# Mutations at the interface of a minibinder designed against YedF

The surface covered by the binder is a largely helical patch of the bacterial sulfurtransferase-like selenium metabolism protein YedF. One helix presents leucine, methionine and phenylalanine side chains among polar neighbors, while an adjoining loop and a second helical segment supply acidic groups. The binder, 94 residues long, meets this patch with its first two helices. All structures and outcomes described here are model predictions, and none comes from an experiment.

Target sequence (possibly one domain of the protein): MNAKTMSAQGPTLLIRANCIGRGDDELGLNLMMNFIFHLTKAETVPETIILMNSGVTLASEGSEVLDELRELERRGTSVLVCGTCLNFFNIKDQLKAGHVSNMGEIATTLLDASKVITV

Starting binder sequence: GEEEKDEKVDLELKLKISDRPRLLEKLRQLKKKYLEELENPDDIFIFLAFIRKVRRAIKARRQGIAEVKFEASSISKELKEIIEEVARRLKEAQ

This is the structural model for those sequences.
Amino acid sequence: MNAKTMSAQGPTLLIRANCIGRGDDELGLNLMMNFIFHLTKAETVPETIILMNSGVTLASEGSEVLDELRELERRGTSVLVCGTCLNFFNIKDQLKAGHVSNMGEIATTLLDASKVITV
Amino acid sequence: GEEEKDEKVDLELKLKISDRPRLLEKLRQLKKKYLEELENPDDIFIFLAFIRKVRRAIKARRQGIAEVKFEASSISKELKEIIEEVARRLKEAQ
């Protein structure tokens, strides 16, 4: 039995933007960077991270959290990045972590997940 | 005992932008190195806020001098020393 096949305990994280919450944009960006860093310190990793809307920039060139996302991938996290969103921002060729996905795969992943946490 | 969080930092950092990709790479390396030395979540938040502010200042300048002012109070001696050391190493690498 390998850890990848038996990662039923890891939740799926749906990250809908490059910041956490509404209110102050600078704070929200710092909160997202802090949150992703702390994910790398947790004993278990998410099974899947889904990046949508401005959240796709977190996995793209220039992102302050590329090292953290790559560490999560190394530990077994699947990082799915909304292809339509990458095209909208014109950064598809700048993706540096994760894999390009589509809404069909994303919807199926969310429906099949045992636990989904929206950030 | 209480945590020793009676230090403050009032930093002005001026960086000559001559090789922006190299300086940004140096910043990334310093972030990774010193972030591993911090365990207190409050210190980590402040450190990452500092790193982000420096990164934004470097990215905003196409040439010339990038200026960063960073202030934090009620911080640990360890965090203050790390912030000052990162600033020093960036200055050396500019």
């Amino acid at each position: 039995m390998n850890a990848k096949t038996m990662s039923a305990q890891g939740p799926t994280l749906l990250i809908r933007a490059n910041c956490i919450g509404r209110g102050d944009d600078e704070l929200g960006l710092n909160l997202m960077m802090n949150f992703i860093f702390h994910l790398t310190k947790a004993e278990t990793v998410p099974e899947t991270i889904i990046l949508m809307n401005s959240g796709v920039t977190l996995a793209s060139e220039g992102s302050e959290v590329l090292d953290e996302l790559r560490e999560l991938e190394r530990r077994g996290t699947s990082v799915l990045v909304c292809g339509t969103c990458l095209n909208f921002f014109n950064i598809k060729d700048q993706l540096k972590a994760g894999h390009v996905s589509n809404m069909g795969e994303i919807a199926t992943t969310l429906l099949d997940a045992s636990k989904v946490i929206t950030v | 005992g209480e945590e020793e969080k009676d230090e403050k930092v009032d930093l002005e950092l001026k960086l000559k932008i001559s090789d922006r990709p190299r300086l940004l790479e140096k910043l990334r390396q310093l972030k990774k190195k010193y972030l591993e030395e911090l365990e207190n979540p409050d210190d980590i938040f402040i450190f990452l806020a500092f790193i982000r502010k420096v990164r934004r200042a470097i990215k905003a300048r196409r040439q010339g001098i990038a200026e960063v002012k960073f202030e934090a109070s009620s911080i640990s001696k360890e965090l203050k020393e790390i912030i000052e050391e990162v600033a020093r190493r960036l200055k050396e690498a500019q």

Each design is made from, and compared with, the best one so far, called the working design. Mutations always refer to the binder.

## Design 1: F45L

F45L is strongly disfavored by the calculation. Phe45, on binder helix 2, lies against target Leu27, Asn30 and Asn34, and with leucine in its place the binder can no longer be positioned reliably. A broad, flat ring probably covers this partly polar surface better than a smaller, branched side chain.

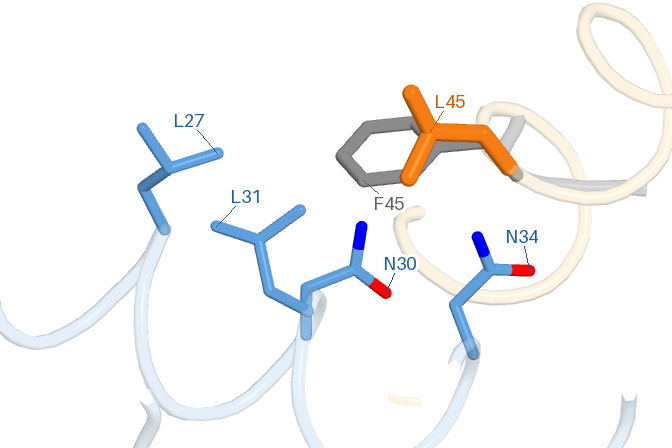
F45L beside target Leu27, Asn30, Leu31 and Asn34, with the old side chain in gray, the new one in orange and target residues in blue. The close-ups each come from a single predicted structure, whose polar contacts are dashed; the text goes by what most predictions agree on, which may be fewer bonds.

## Design 2: L35R

The calculation strongly disfavors L35R. Leu35, on binder helix 1, makes a hydrophobic contact with target Phe37, whereas the arginine variant has no dependable binding mode. A long, charged side chain may be hard to accommodate where the ring meets the binder.

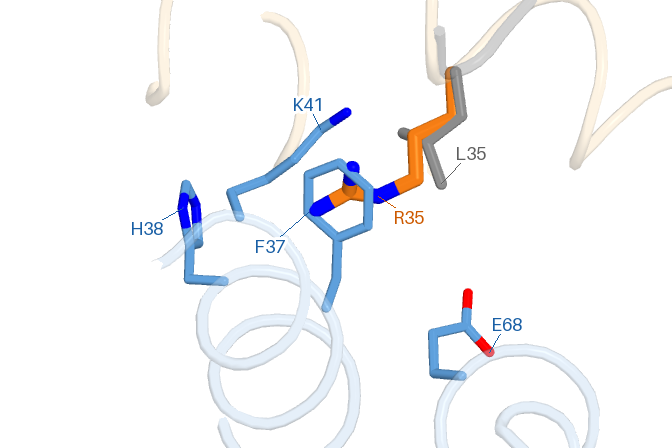
L35R, overlaid on the working design's pose, near target Phe37, His38, Lys41 and Glu68.

## Design 3: F45Q and R55H

Together, F45Q and R55H are disfavored. On binder helix 2, glutamine replaces the ring that covers target Leu27, Asn30 and Asn34. Histidine replaces an arginine that hydrogen-bonds to the backbone of target Gly62 and forms a salt bridge with Glu64. The resulting complex is uncertain, and either the lost aromatic surface or the shorter, mostly neutral histidine could be responsible.

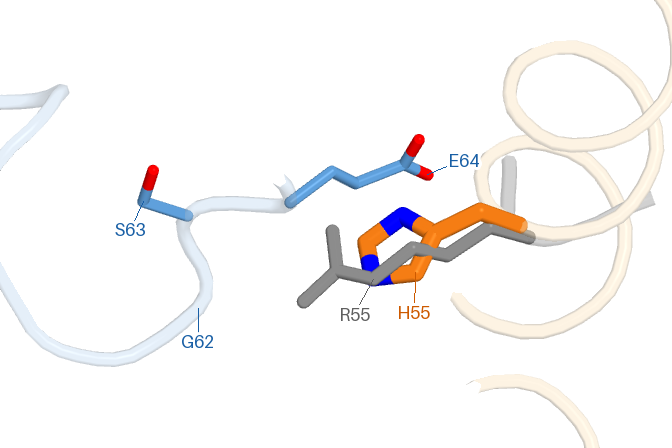
R55H with target Gly62, Ser63 and Glu64.

## Design 4: L48R and K59E

The pair L48R and K59E is heavily disfavored. Leu48, on binder helix 2, nestles against target Met33, Asn34 and Phe37, while binder Lys59 only grazes target Gly62. No reliable arrangement emerges for the variant. Placing a charge in a largely nonpolar contact is the likelier cause, although the added glutamate may also be unwelcome near the acidic loop.

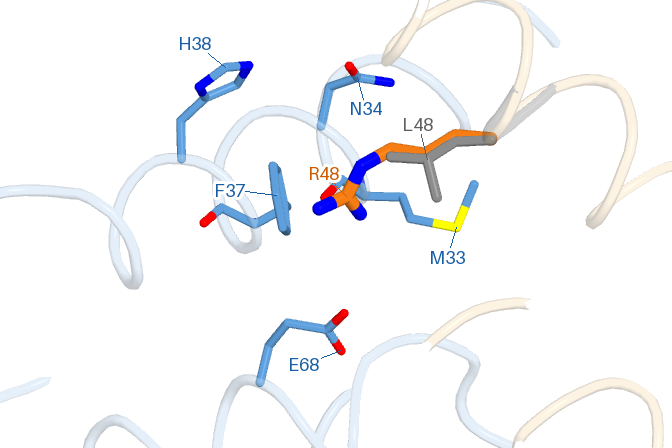
L48R, superimposed on the working design's pose, among target Met33, Asn34, Phe37, His38 and Glu68.

## Design 5: K31R and L35Y

Combining K31R with L35Y gives a design that the calculation strongly disfavors. Lys31, on binder helix 1, hydrogen-bonds to the backbone of target Glu64 and pairs with Glu68. Arginine keeps the charge but changes its geometry, and tyrosine adds bulk beside target Phe37. The placement of the binder becomes doubtful, and the two effects cannot be separated.

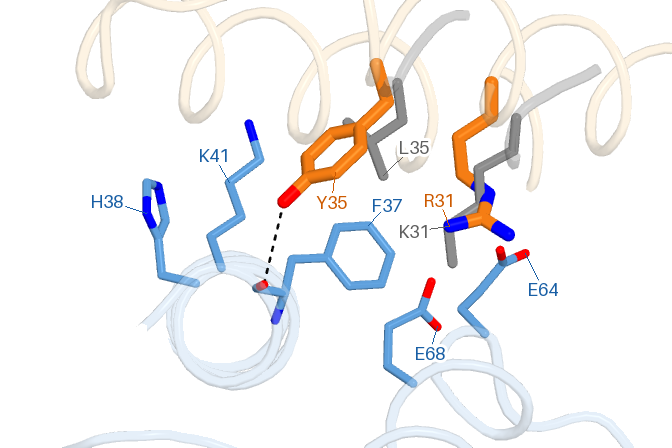
K31R and L35Y near target Phe37, His38, Lys41, Glu64 and Glu68.

## Design 6: L35W

L35W is disfavored by the calculation. The leucine contact with target Phe37 gives way to a complex that cannot be modelled with confidence. Although aromatic rings often pair well, the large indole may not fit here.

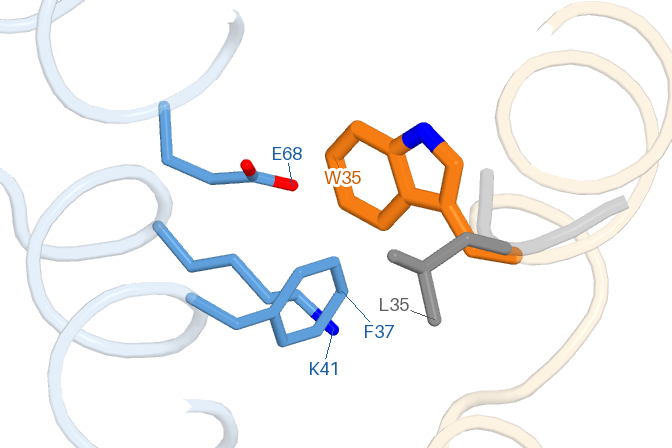
L35W alongside target Phe37, Lys41 and Glu68.

## Design 7: P41K

The calculation is indifferent to P41K. At this position on binder helix 2, proline and lysine both rest on target His38. Elsewhere, binder Phe45 gains contact with target Leu31, binder Lys59 hydrogen-bonds to the backbone of target Gly62, and binder Leu48 parts from target Asn34. These shifts bring no net advantage, so the proline stays.

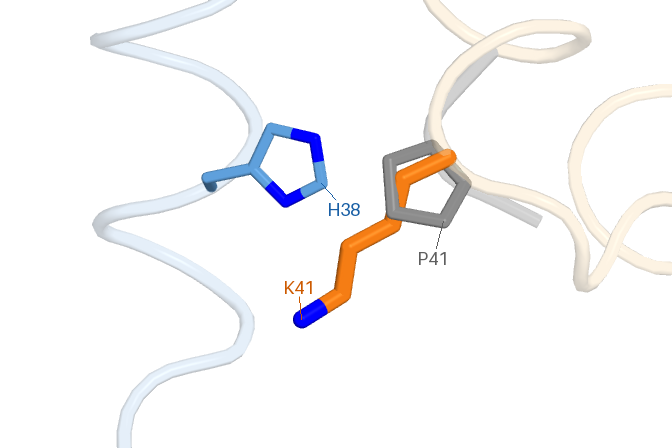
P41K next to target His38.

## Design 8: R52P and R55F

R52P with R55F is disfavored. Arg52, on binder helix 2, lies along target Leu29 and Glu64, and binder Arg55 engages target Gly62 and Glu64. The variant, whose orientation on the target is unresolved, removes both positive charges from the acidic loop's vicinity. Proline may also distort the helix.

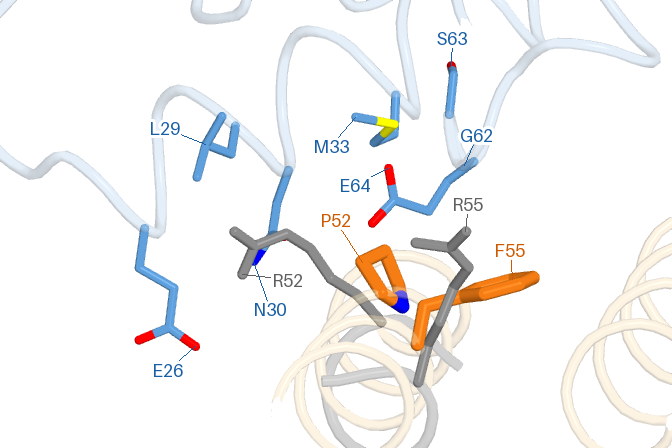
R52P and R55F with target residues including Leu29, Met33, Gly62 and Glu64.

## Design 9: L48Y and R52E

The calculation disfavors L48Y combined with R52E. Tyrosine may crowd the space that binder Leu48 fills against target Met33, Asn34 and Phe37, and glutamate at binder position 52 may be repelled by target Glu64. With no trustworthy model of the complex, neither explanation can be singled out.

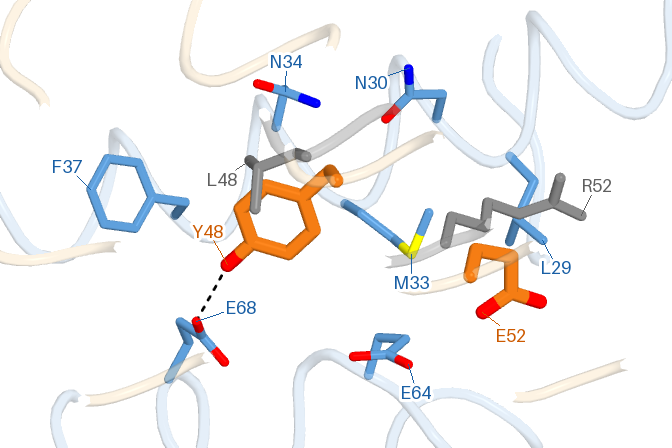
L48Y and R52E with target residues including Leu29, Met33, Phe37 and Glu64.

## Design 10: L35F

L35F is strongly disfavored, and the binder again lacks a well-defined position. Phenylalanine is nonpolar like the leucine that contacts target Phe37, which points to shape or bulk as the difficulty. Size is not the whole explanation, since the larger tryptophan is penalized less.

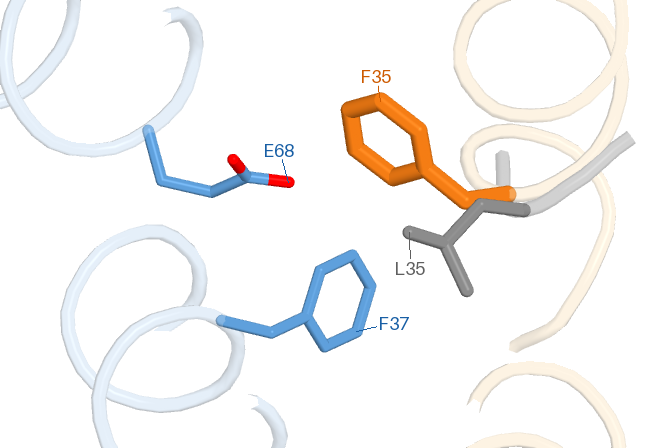
L35F near target Phe37 and Glu68.

## Design 11: R28Y and I44Y

Introducing R28Y and I44Y is sharply disfavored by the calculation. Arg28, on binder helix 1, forms a salt bridge with target Asp67, and Ile44, on binder helix 2, leans on target Phe37. The variant has no convincing docking arrangement. Loss of the charge pair and crowding beside Phe37 are both plausible causes.

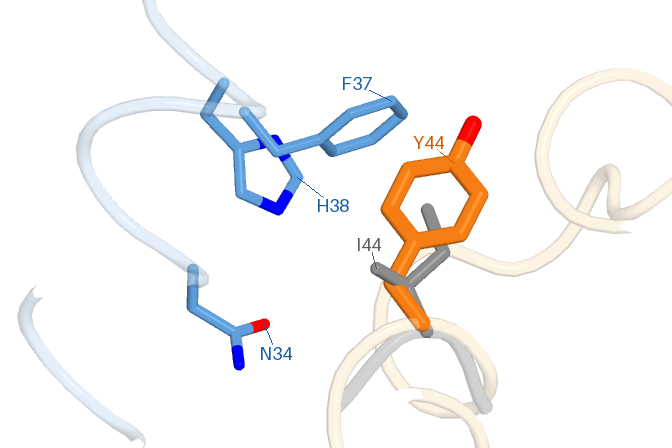
I44Y, laid over the working design's pose, near target Asn34, Phe37 and His38.

## Design 12: L35A and A49V

L35A together with A49V is favored by the calculation. Binder Ala35 still contacts target Phe37 despite its small size. On binder helix 2, Val49 sits against target Asn30, which alanine only brushed, while binder Leu48 loses contact with target Asn34. Trimming one side chain and enlarging the other may let the helices seat better, but neither change is tested alone. Both enter the working design.

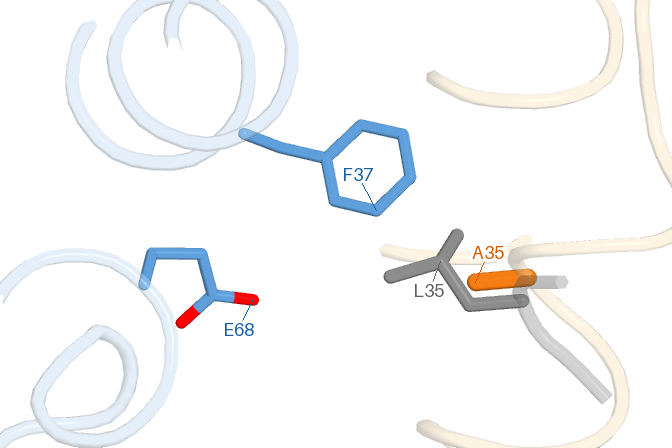
L35A beside target Phe37 and Glu68.

## Design 13: A35M

The calculation strongly disfavors A35M. The compact contact between binder Ala35 and target Phe37 is replaced by an uncertain complex. Even a flexible, nonpolar side chain appears too long here, consistent with limited room at this position.

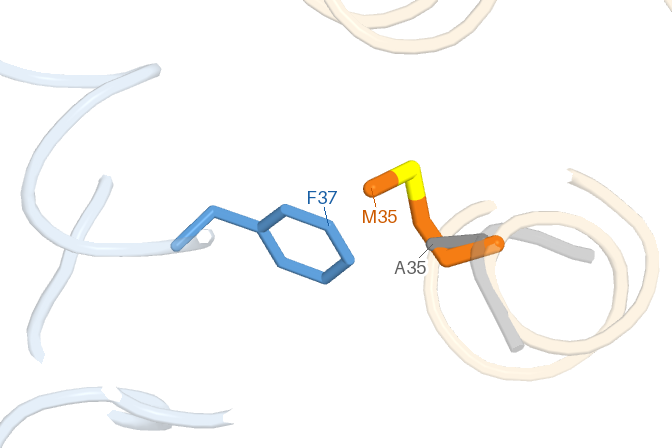
A35M next to target Phe37.

## Design 14: R28V and R56Y

As a pair, R28V and R56Y are strongly disfavored. Binder Val28 scarcely reaches target Asp67, with which arginine formed a salt bridge. On binder helix 2, Arg56 paired with target Glu26, whereas tyrosine finds no lasting partner. The lost charge pairs probably account for the penalty, in unknown proportions.

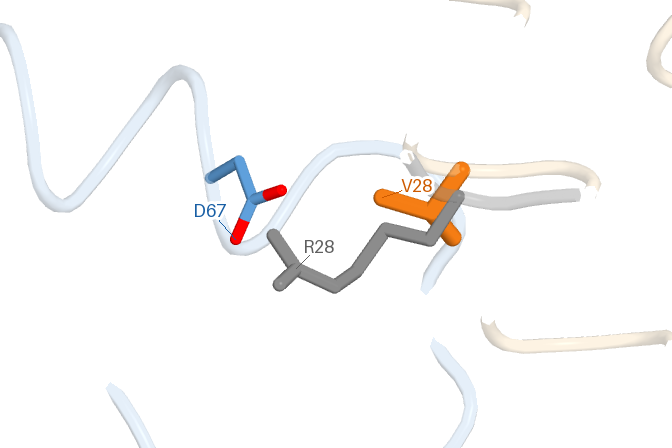
R28V with target Asp67.

## Design 15: E36Y

E36Y is favored by the calculation and joins the working design. Glu36, on binder helix 1, makes no persistent contact with the target. Tyrosine lies against target Phe37 and Lys41 and hydrogen-bonds to Thr40. Its ring and hydroxyl seem well matched to this mixed surface, extending the interface just one residue away from the restrictive position 35.

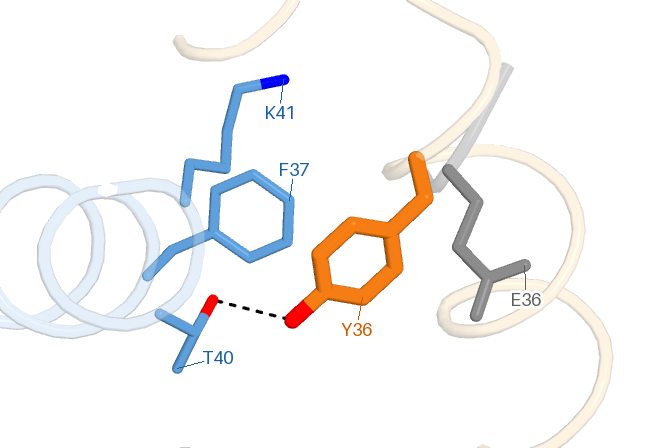
E36Y with target Phe37, Thr40 and Lys41.

## Design 16: P41T and R55K

The calculation disfavors the combination of P41T and R55K. Binder Thr41 contacts target His38 more fully than proline does in the working design. Binder Lys55 keeps the arginine's contact with target Glu64, adding a salt bridge to it and a hydrogen bond to the Gly62 backbone. Meanwhile, binder Arg52 loses its own salt bridge to Glu64. The contacts do not readily explain the outcome, and local gains evidently need not improve the whole design.

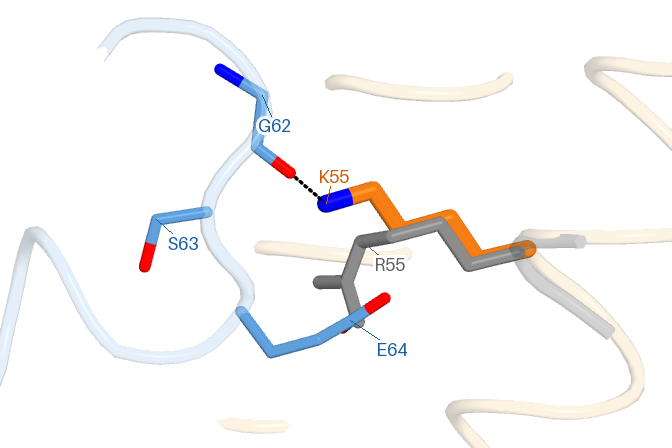
R55K near target Gly62, Ser63 and Glu64.

## Design 17: I17V and S76T

I17V with S76T is neither favored nor disfavored. Both conservative changes lie in binder loops and make no sustained target contact before or after mutation. Binder Arg52 trades a salt bridge with target Glu26 for a hydrogen bond to the backbone of target Leu29. Neither mutation is retained.

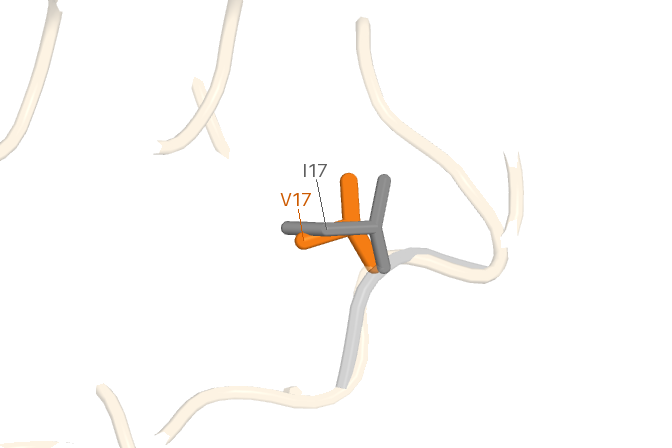
I17V, with no target residue close enough to be drawn.

## Design 18: K32L and K59R

The calculation favors K32L with K59R, and both are kept. On binder helix 1, Leu32 settles against target Asp67, where lysine had no stable contact. Binder Arg59, like the lysine before it, only skims target Gly62. Added packing beside the Asp67 salt bridge is the more evident explanation, but a contribution from Arg59 cannot be excluded.

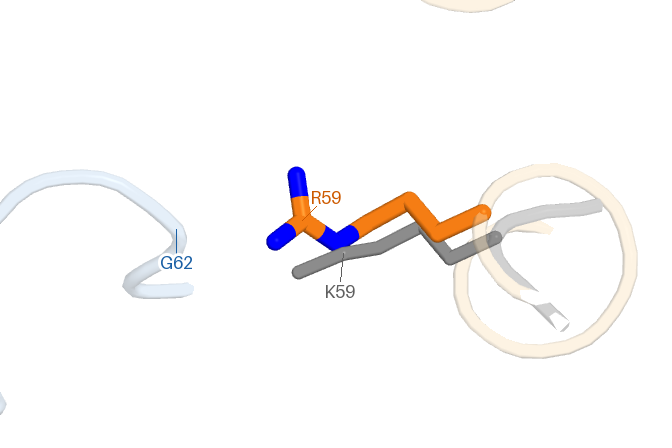
K59R beside target Gly62.

## The final design

Design 18 is the best overall and carries K32L, L35A, E36Y, A49V and K59R. It is strongly favored over the starting design, and its interface is predicted with confidence.

Final binder sequence: GEEEKDEKVDLELKLKISDRPRLLEKLRQLKLKYAYELENPDDIFIFLVFIRKVRRAIRARRQGIAEVKFEASSISKELKEIIEEVARRLKEAQ

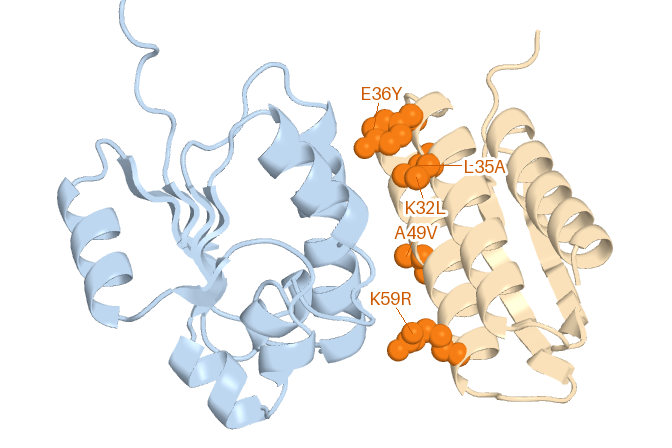
The final complex, with the target in pale blue, the binder in pale orange and side chains that differ from the start as orange spheres.

## What the predictions favor on this surface

The predictions favor close, mostly nonpolar packing around target Phe37, supplied by binder Ala35, Tyr36, Ile44 and Leu48. Position 35 appears to need a compact side chain, whereas position 36 benefits from a tyrosine that also reaches target Thr40 and Lys41. Further along the target helix, binder Phe45 covers Asn30 and Asn34, with binder Val49 also meeting Asn30.

The acidic rim is matched by basic side chains. Binder Arg28 pairs with target Asp67, which binder Leu32 also contacts. Binder Lys31 pairs with target Glu68, and binder Arg56 with target Glu26. Binder Arg52 and Arg55 lie against target Glu64, and Arg55 also hydrogen-bonds to the target's Gly62 backbone. Evidence for the rim comes from paired mutations, so individual contributions remain uncertain.

The predictions argue against aromatic, arginine or methionine side chains at binder position 35, and against exchanging Phe45 for leucine. More tentatively, they discourage tyrosine at positions 44 and 48, a charge at 48, proline at 52, and removal of the positive charges that pair with the acidic rim.